# Fitting a nanobody to a phage tail terminator protein

The site considered here, on a Streptococcus phage tail terminator protein, poses a problem of mixed chemistry. Hydrophobic side chains from a loop and neighbouring strands lie among backbone groups and polar amides. A binder must cover the oily surface while compensating any polar group that it cuts off from water.

Target sequence: MTFIDYLIEKVQEVSGEKPILGILGSSDVVAIIPMAGSFDNRALDESKIRVFAFQILTKSKKQQEAFSIMENLVNGLDGLSNESFTGGYLIKLECTTTTNFVEKDSDKNYLYTALFRAELGG

Starting nanobody (VHH) sequence: EVQLVESGGRLVRTGGSLRLSCAASGRTFSTLNMGWFRQAPGKEREVVAAISPGGGITWHADFVKGRFTISRDNAKNTVYLQMNSLKPEDTAVYYCAAVESDSETGSVKEYWGQGTQVTVSS

Modelled complex:
Amino acid sequence: MTFIDYLIEKVQEVSGEKPILGILGSSDVVAIIPMAGSFDNRALDESKIRVFAFQILTKSKKQQEAFSIMENLVNGLDGLSNESFTGGYLIKLECTTTTNFVEKDSDKNYLYTALFRAELGG
Amino acid sequence: EVQLVESGGRLVRTGGSLRLSCAASGRTFSTLNMGWFRQAPGKEREVVAAISPGGGITWHADFVKGRFTISRDNAKNTVYLQMNSLKPEDTAVYYCAAVESDSETGSVKEYWGQGTQVTVSS
Repeated sequence: MTFIDYLIEKVQEVSGEKPILGILGSSDVVAIIPMAGSFDNRALDESKIRVFAFQILTKSKKQQEAFSIMENLVNGLDGLSNESFTGGYLIKLECTTTTNFVEKDSDKNYLYTALFRAELGG
Repeated sequence: EVQLVESGGRLVRTGGSLRLSCAASGRTFSTLNMGWFRQAPGKEREVVAAISPGGGITWHADFVKGRFTISRDNAKNTVYLQMNSLKPEDTAVYYCAAVESDSETGSVKEYWGQGTQVTVSS
């Protein structure tokens, strides 16, 4: 089990929705979007800490639902630590930008986002 | 602005294999989350697979897991979908898509290709 596998399972556990990685389709509710180039000038020391930055996007035709799912994810993921997986362990996971409204899209879905940062040892 | 052009769709028999390509032009390809979607007549568009900007994280929908593999070649600005063990149910127009995420604002921009037809005969 890699960190991304752990994250997918945890997001599903907390949100009740199976997340998609990368791109949010018309029927999908939760996406995990890895971010490029977001590391990591703040992380390097002798321990070789790696940083994985990602965005979560929630979508629903009901604004309260999209918001509530995101709030659950922020609360359930922020502060996670001390999990082991293939290739390392989770030092900490933190929400770096909490729930923000993104838009109401052309299909009348309400979209919310939050940003997260995971520090990984190993 | 990113432009995406799919190629490789054609008629194949059940059990056959096919490789789709998506050439990207414009902005820096290596910063984009890339994915494949498909849409059969009268059905909603659905995500097939996704790949992170560096190529190290991939995701595949359950209905294609073990049969389809997404990959990318950042030197050629191209993403691929290797499709094996094709079934009639895989008949659809396949779309390449790219997602650009702004780590500061959480903004998400989506880019779509024109699609390429895959037809799987009995």

All structures and binding outcomes here come from prediction, not measurement. Numbering runs sequentially along each chain and follows no antibody scheme.

The nanobody initially uses all three complementarity-determining regions (CDRs) and part of its framework. Its Ala50 and Trp59 rest against target Leu21, and its Phe37 and Val99 against target Ile23. Binder Asn33 hydrogen-bonds to the backbone of target Pro34, while binder Ser101 and the Gly106 backbone bond to target Gln55. Each mutant is made from, and compared with, the best design so far, called the incumbent.

## 1. A50Y and S101I

With A50Y in CDR2 and S101I in CDR3, the predicted affinity for the target falls. In the incumbent, Ala50 touches target Leu21 and Ser101 bonds to target Gln55. The mutant cannot be placed reliably, so its contacts are unknown. Tyrosine may crowd the target loop, and isoleucine lacks serine's hydroxyl; either could be responsible.

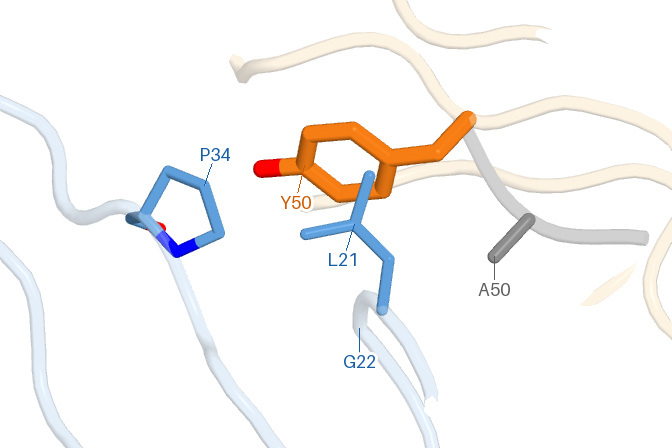
A50Y beside target Leu21, Gly22 and Pro34, with the old side chain gray, the new one orange and target residues blue. Here and below, any dashes link polar atoms that lie close in one sampled model; the description keeps to bonds found in a majority of the models.

## 2. S103P and G106Q

The CDR3 substitutions S103P and G106Q leave the nanobody, by prediction, about as good a binder. Pro103 settles against target Met35, which serine only grazes. Gln106 keeps the backbone bond to target Gln55 and reaches target Asn100 and Thr113, while binder Thr31 meets target Ala36. The added contact brings no evident benefit, and the incumbent stays.

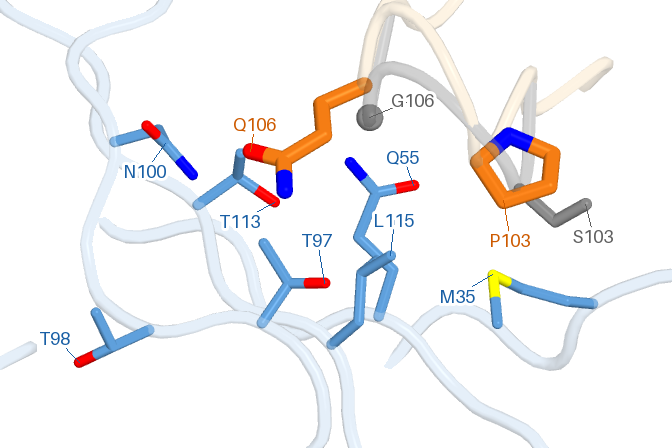
G106Q and S103P with target residues including Met35, Gln55, Asn100 and Thr113.

## 3. S52T and T58Y

After S52T and T58Y, both in CDR2, binding is predicted to be reduced. Ser52 only brushes target Pro34, and Thr58 has no lasting contact with the target. No dependable arrangement emerges for the mutant, and these sparse contacts do not explain why. Neither substitution is kept.

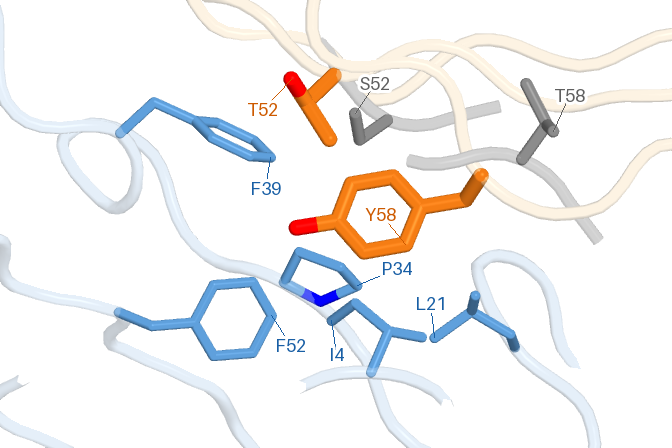
S52T and T58Y with target Ile4, Leu21, Pro34, Phe39 and Phe52.

## 4. N33V and G106Q

Carrying N33V in CDR1 and G106Q in CDR3, the nanobody is essentially unchanged in modelled binding. Val33 still lies against target Pro34 but cannot make asparagine's hydrogen bond to its backbone. Gln106 touches target Thr113 and bonds to target Asn100, while the backbone bond to target Gln55 disappears. Gains and losses may cancel, and the starting design remains the incumbent.

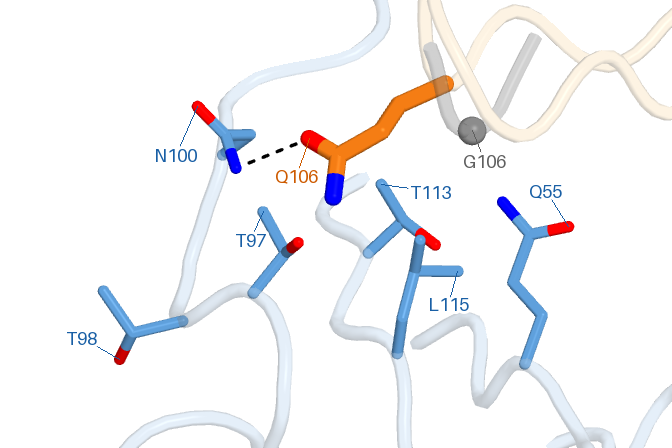
G106Q with target residues including Gln55, Asn100 and Thr113.

## 5. V99P

With V99P in CDR3, the computed affinity drops. Val99 makes hydrophobic contact with target Ile23, whereas the proline mutant has no well-defined position on the target. Proline restricts the backbone and removes its amide hydrogen, which may distort the base of CDR3. The mutant is set aside.

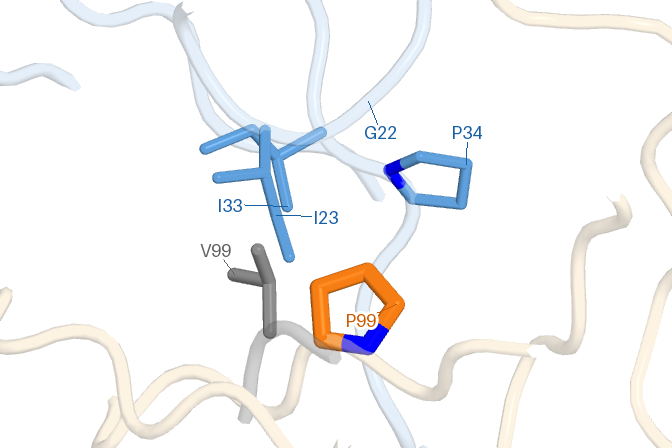
V99P near target Gly22, Ile23, Ile33 and Pro34.

## 6. G35W and S101M

G35W in CDR1 and S101M in CDR3 make the nanobody a weaker predicted binder. Gly35 lies just within reach of target Ile23, where an indole ring may not fit, and methionine cannot reproduce the hydroxyl bond from Ser101 to target Gln55. Without a trustworthy model of the mutant complex, both explanations remain conjecture. The incumbent stands.

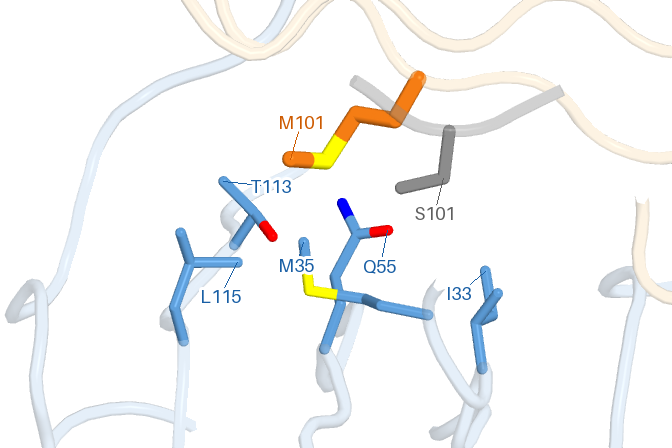
S101M among target Ile33, Met35, Gln55, Thr113 and Leu115.

## 7. G35D

After G35D alone in CDR1, expected binding is reduced. Glycine makes only glancing contact with target Ile23, and the aspartate mutant yields no credible complex. Burying a carboxylate beside a hydrocarbon side chain would be costly. Taken with the tryptophan mutant, the result may also mean that there is little room here. Gly35 is retained.

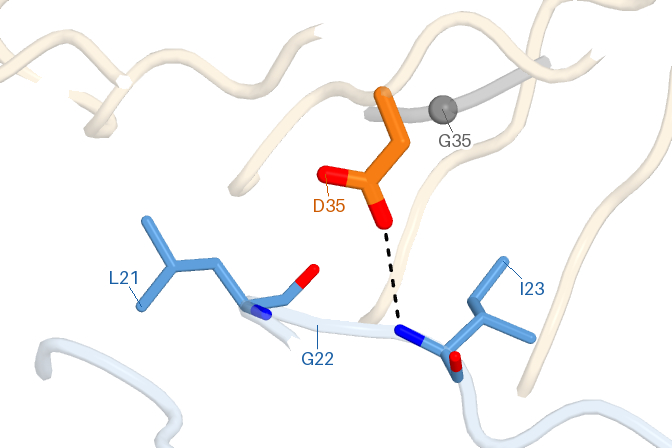
G35D beside target Leu21, Gly22 and Ile23.

## 8. A50S

Carrying A50S in CDR2, the nanobody improves on the incumbent in predicted binding. Alanine simply rests against target Leu21, but serine hydrogen-bonds to that residue's backbone. As the sole substitution, it accounts for the gain. The likely reason is that its hydroxyl satisfies a polar group in the target loop while adding very little bulk. This mutant becomes the incumbent.

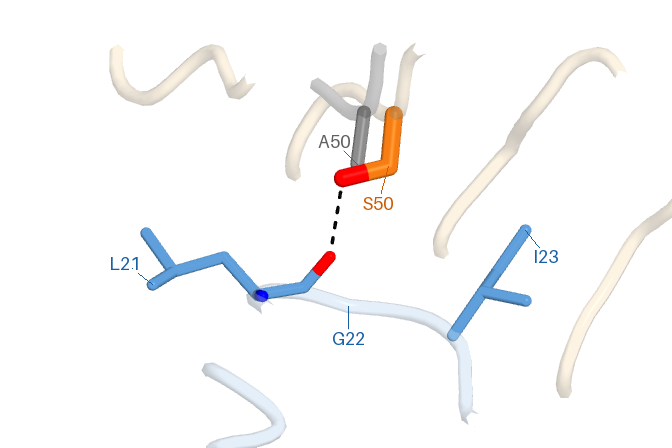
A50S beside target Leu21, Gly22 and Ile23.

## 9. L32N and V99L

With L32N in CDR1 and V99L in CDR3, the modelled affinity rises. Binder residue 32 makes no persistent target contact in either form. Leu99 touches target Ile23 and Ile33, as valine does in the incumbent. The longer leucine may fill the space between them better, but the unchanged partners leave the cause open, and Asn32 could act indirectly. Both substitutions are carried forward.

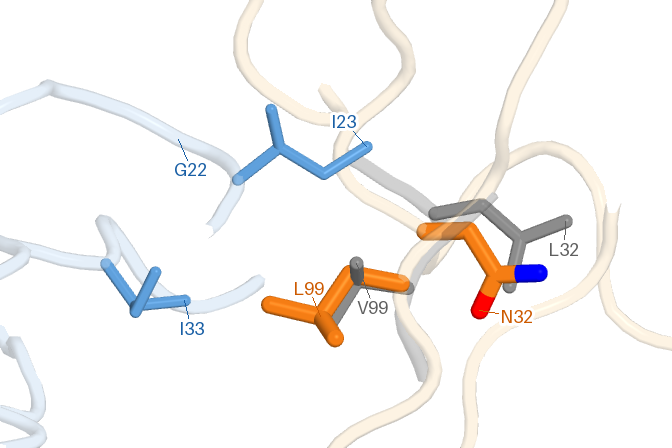
V99L and L32N with target Gly22, Ile23 and Ile33.

## 10. G55K and L99Y

G55K in CDR2 and L99Y in CDR3 leave a nanobody expected to bind more weakly. Tyr99 keeps leucine's contacts with target Ile23 and Ile33, and it also touches target Leu24 and bonds to its backbone. Lys55, like glycine, finds no regular partner. The contacts alone do not explain the decline: the ring may fit awkwardly, or CDR2 may need glycine's flexibility. Both substitutions are dropped.

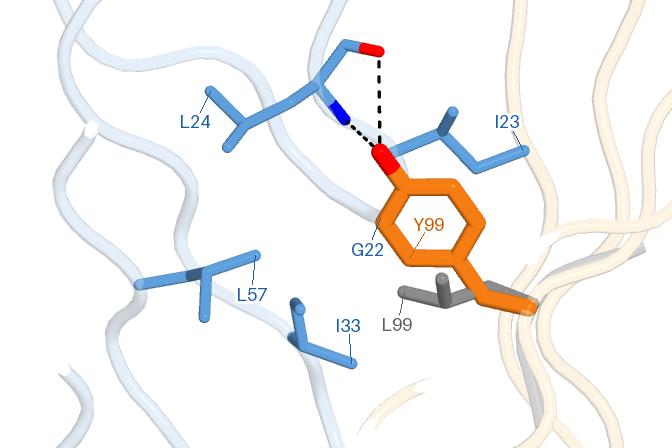
L99Y among target Gly22, Ile23, Leu24, Ile33 and Leu57.

## 11. I57R

After I57R in CDR2, predicted binding is sharply reduced. In the incumbent, Ile57 lies against target Pro34 and Phe52. Arginine leaves both and touches target Ile4 instead, and a new bond from the backbone of binder Arg45 to target Ser26 does not compensate. This nonpolar patch probably suits a compact hydrocarbon much better than a long, charged side chain. Ile57 stays.

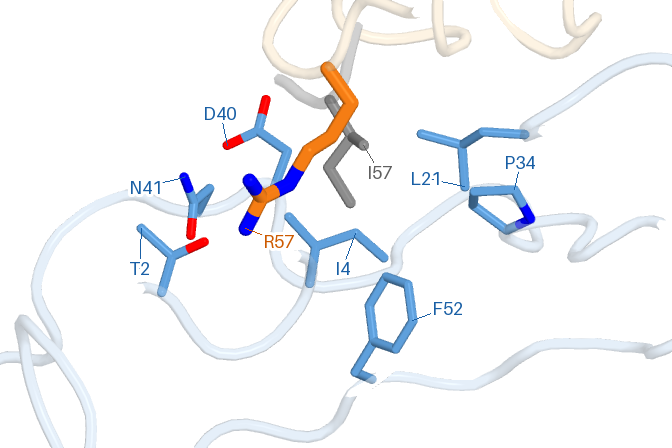
I57R with target residues including Ile4, Pro34 and Phe52.

## 12. A97L and V108L

Carrying A97L and V108L in CDR3, the nanobody is computed to bind better than the incumbent. Leu97 sits against target Ile23, which alanine scarcely reaches, and Leu108 preserves valine's contact with target Leu57. A salt bridge between binder Asp62 and target Lys18 is lost. Fuller hydrophobic packing plausibly outweighs that loss, although the two leucines' contributions cannot be separated. Both enter the incumbent.

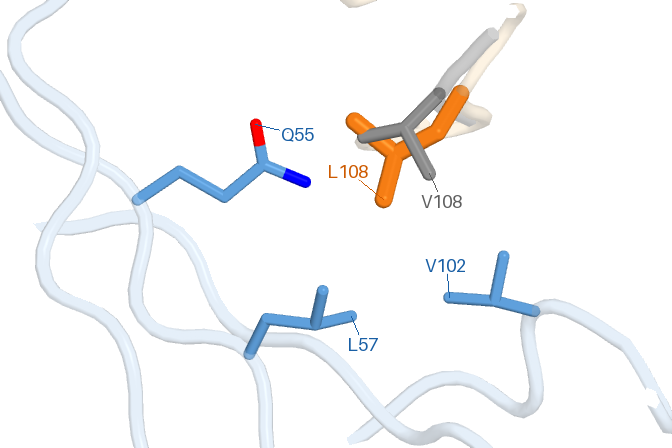
V108L near target Gln55, Leu57 and Val102.

## 13. P53L and W59Y

With P53L and W59Y in CDR2, the expected affinity declines. Leu53 extends proline's contact with target Ala36 to Pro34 and Met35, and Tyr59 meets target Ile20 and Leu21 as tryptophan does. However, binder Thr31 loses target Ala36, and binder Ile57 loses target Pro34. Binder Arg45 gains a backbone bond to target Ser26, but binder Lys65 approaches the like-charged target Lys18. The interface appears to shift unfavorably, through either substitution or both, and the incumbent is kept.

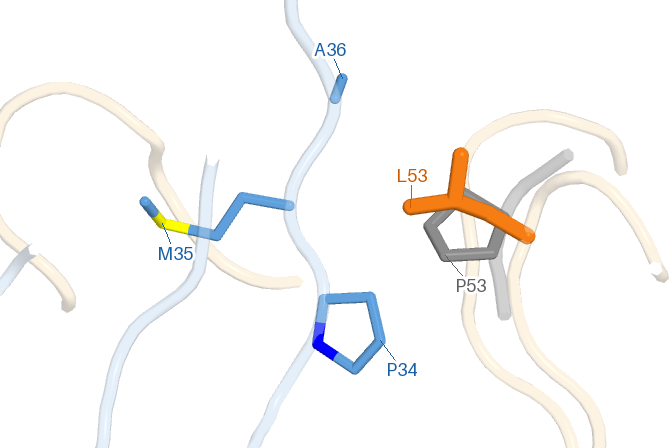
P53L beside target Pro34, Met35 and Ala36.

## 14. S50T and E104R

S50T in CDR2 and E104R in CDR3 leave the nanobody a weaker binder in the prediction. Thr50 keeps the bond to the target Leu21 backbone and the contact with Ile23, but loses target Gly22. Binder Val47 also parts from target Ile23. Residue 104 only skims target Thr97 and Leu115 with either charge. Threonine's extra methyl may disturb a close fit, though the charge reversal could also matter. Neither is adopted.

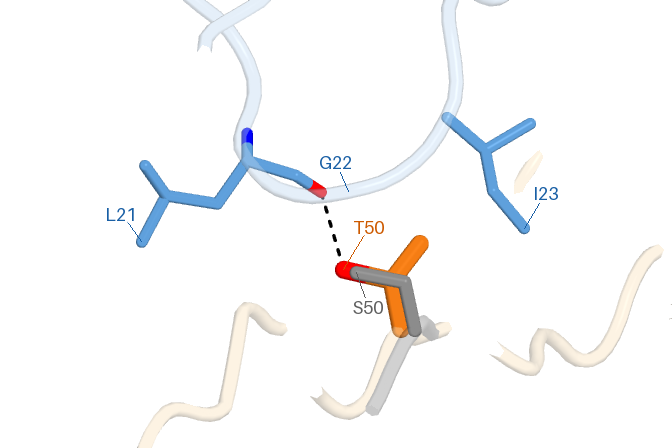
S50T beside target Leu21, Gly22 and Ile23.

## 15. S50A and S101A

After S50A in CDR2 and S101A in CDR3, computed binding is greatly reduced. Removing the two hydroxyls removes their bonds to the target Leu21 backbone and to Gln55, along with the serines' packing against target Gly22, Ile23 and Met35. Binder Gly106 also loses its bond to target Gln55, and binder Asn33 and Val47 lose contacts with the loop. New contacts from binder Glu44 to target Ser26 and binder Leu108 to target Ile33 do not offset this. The serines may together position their neighbours, and both are retained.

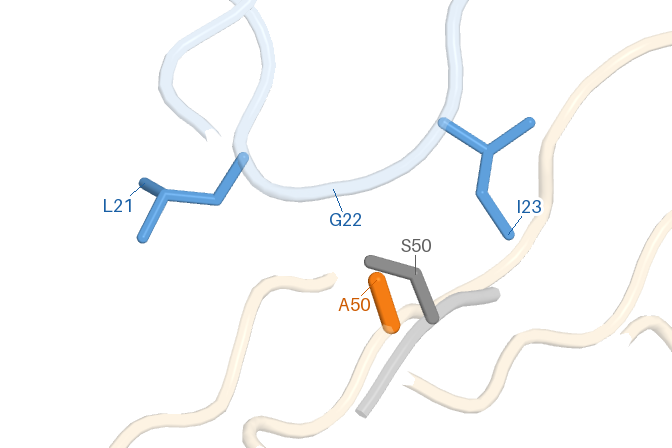
S50A beside target Leu21, Gly22 and Ile23.

## 16. S50A and L97A

Carrying S50A in CDR2 and L97A in CDR3, the nanobody is severely impaired in predicted binding relative to the incumbent. Ala50 cannot bond to the target Leu21 backbone, and Ala97 hardly reaches target Ile23. Binder Val47, Pro53 and Ile57 lose target Ile23, Ala36 and Pro34, respectively. Both reversions withdraw contact from the same loop, which may explain the size of the loss. The incumbent is unchanged.

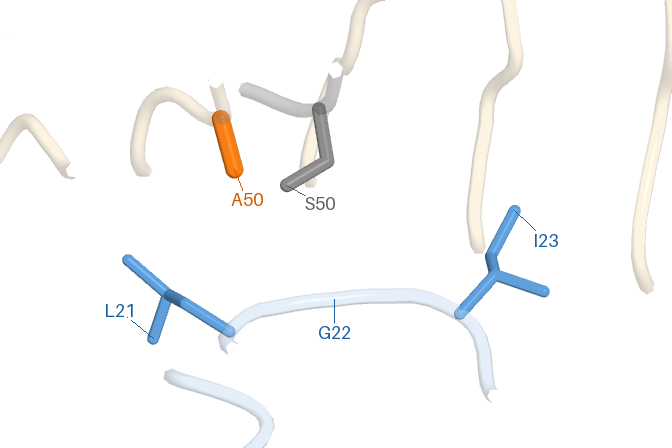
S50A with target Leu21, Gly22 and Ile23.

## What the target asks of a binder

The best design overall is mutant 12, which carries L32N, A50S, A97L, V99L and V108L. It is predicted to bind far better than the starting nanobody, and its interface is modelled with moderate confidence.

Final sequence: EVQLVESGGRLVRTGGSLRLSCAASGRTFSTNNMGWFRQAPGKEREVVASISPGGGITWHADFVKGRFTISRDNAKNTVYLQMNSLKPEDTAVYYCLALESDSETGSLKEYWGQGTQVTVSS

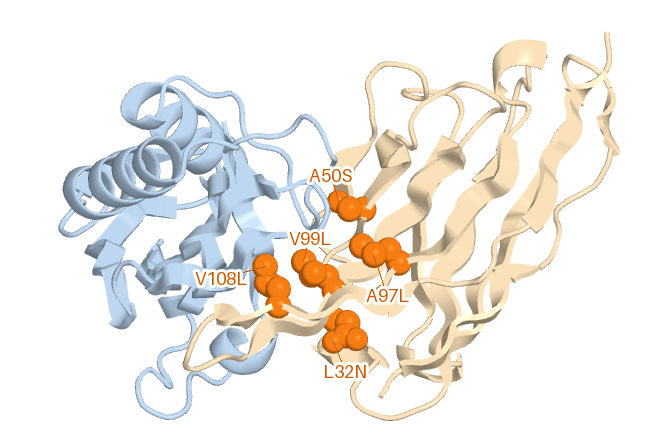
The final complex, with the target pale blue, the binder pale orange and side chains that differ from the start as orange spheres.

The predictions favor a hydrophobic enclosure for target Ile23, formed by binder Phe37, Val47, Leu97 and Leu99. Nonpolar contact continues on either side, with binder Trp59 on target Ile20 and Leu21, binder Ile57 on target Ile4, Pro34 and Phe52, and binder Leu108 on target Leu57.

Within that surface, they favor small residues that supply hydrogen bonds. The clearest case is binder Ser50, paired with the target Leu21 backbone. Binder Ser101 and Gly106 engage target Gln55, and every mutant lacking Ser101 fares worse, although each carries a second substitution. Binder positions 33, 103 and 106 appear more tolerant.

The predictions argue against charge at binder positions 35 and 57 and against proline at 99. Less directly, they discourage anything larger than serine at 50. Extra contacts alone do not ensure better predicted binding: the favored design combines aliphatic side chains around the target's hydrophobic residues with compact partners for its polar groups.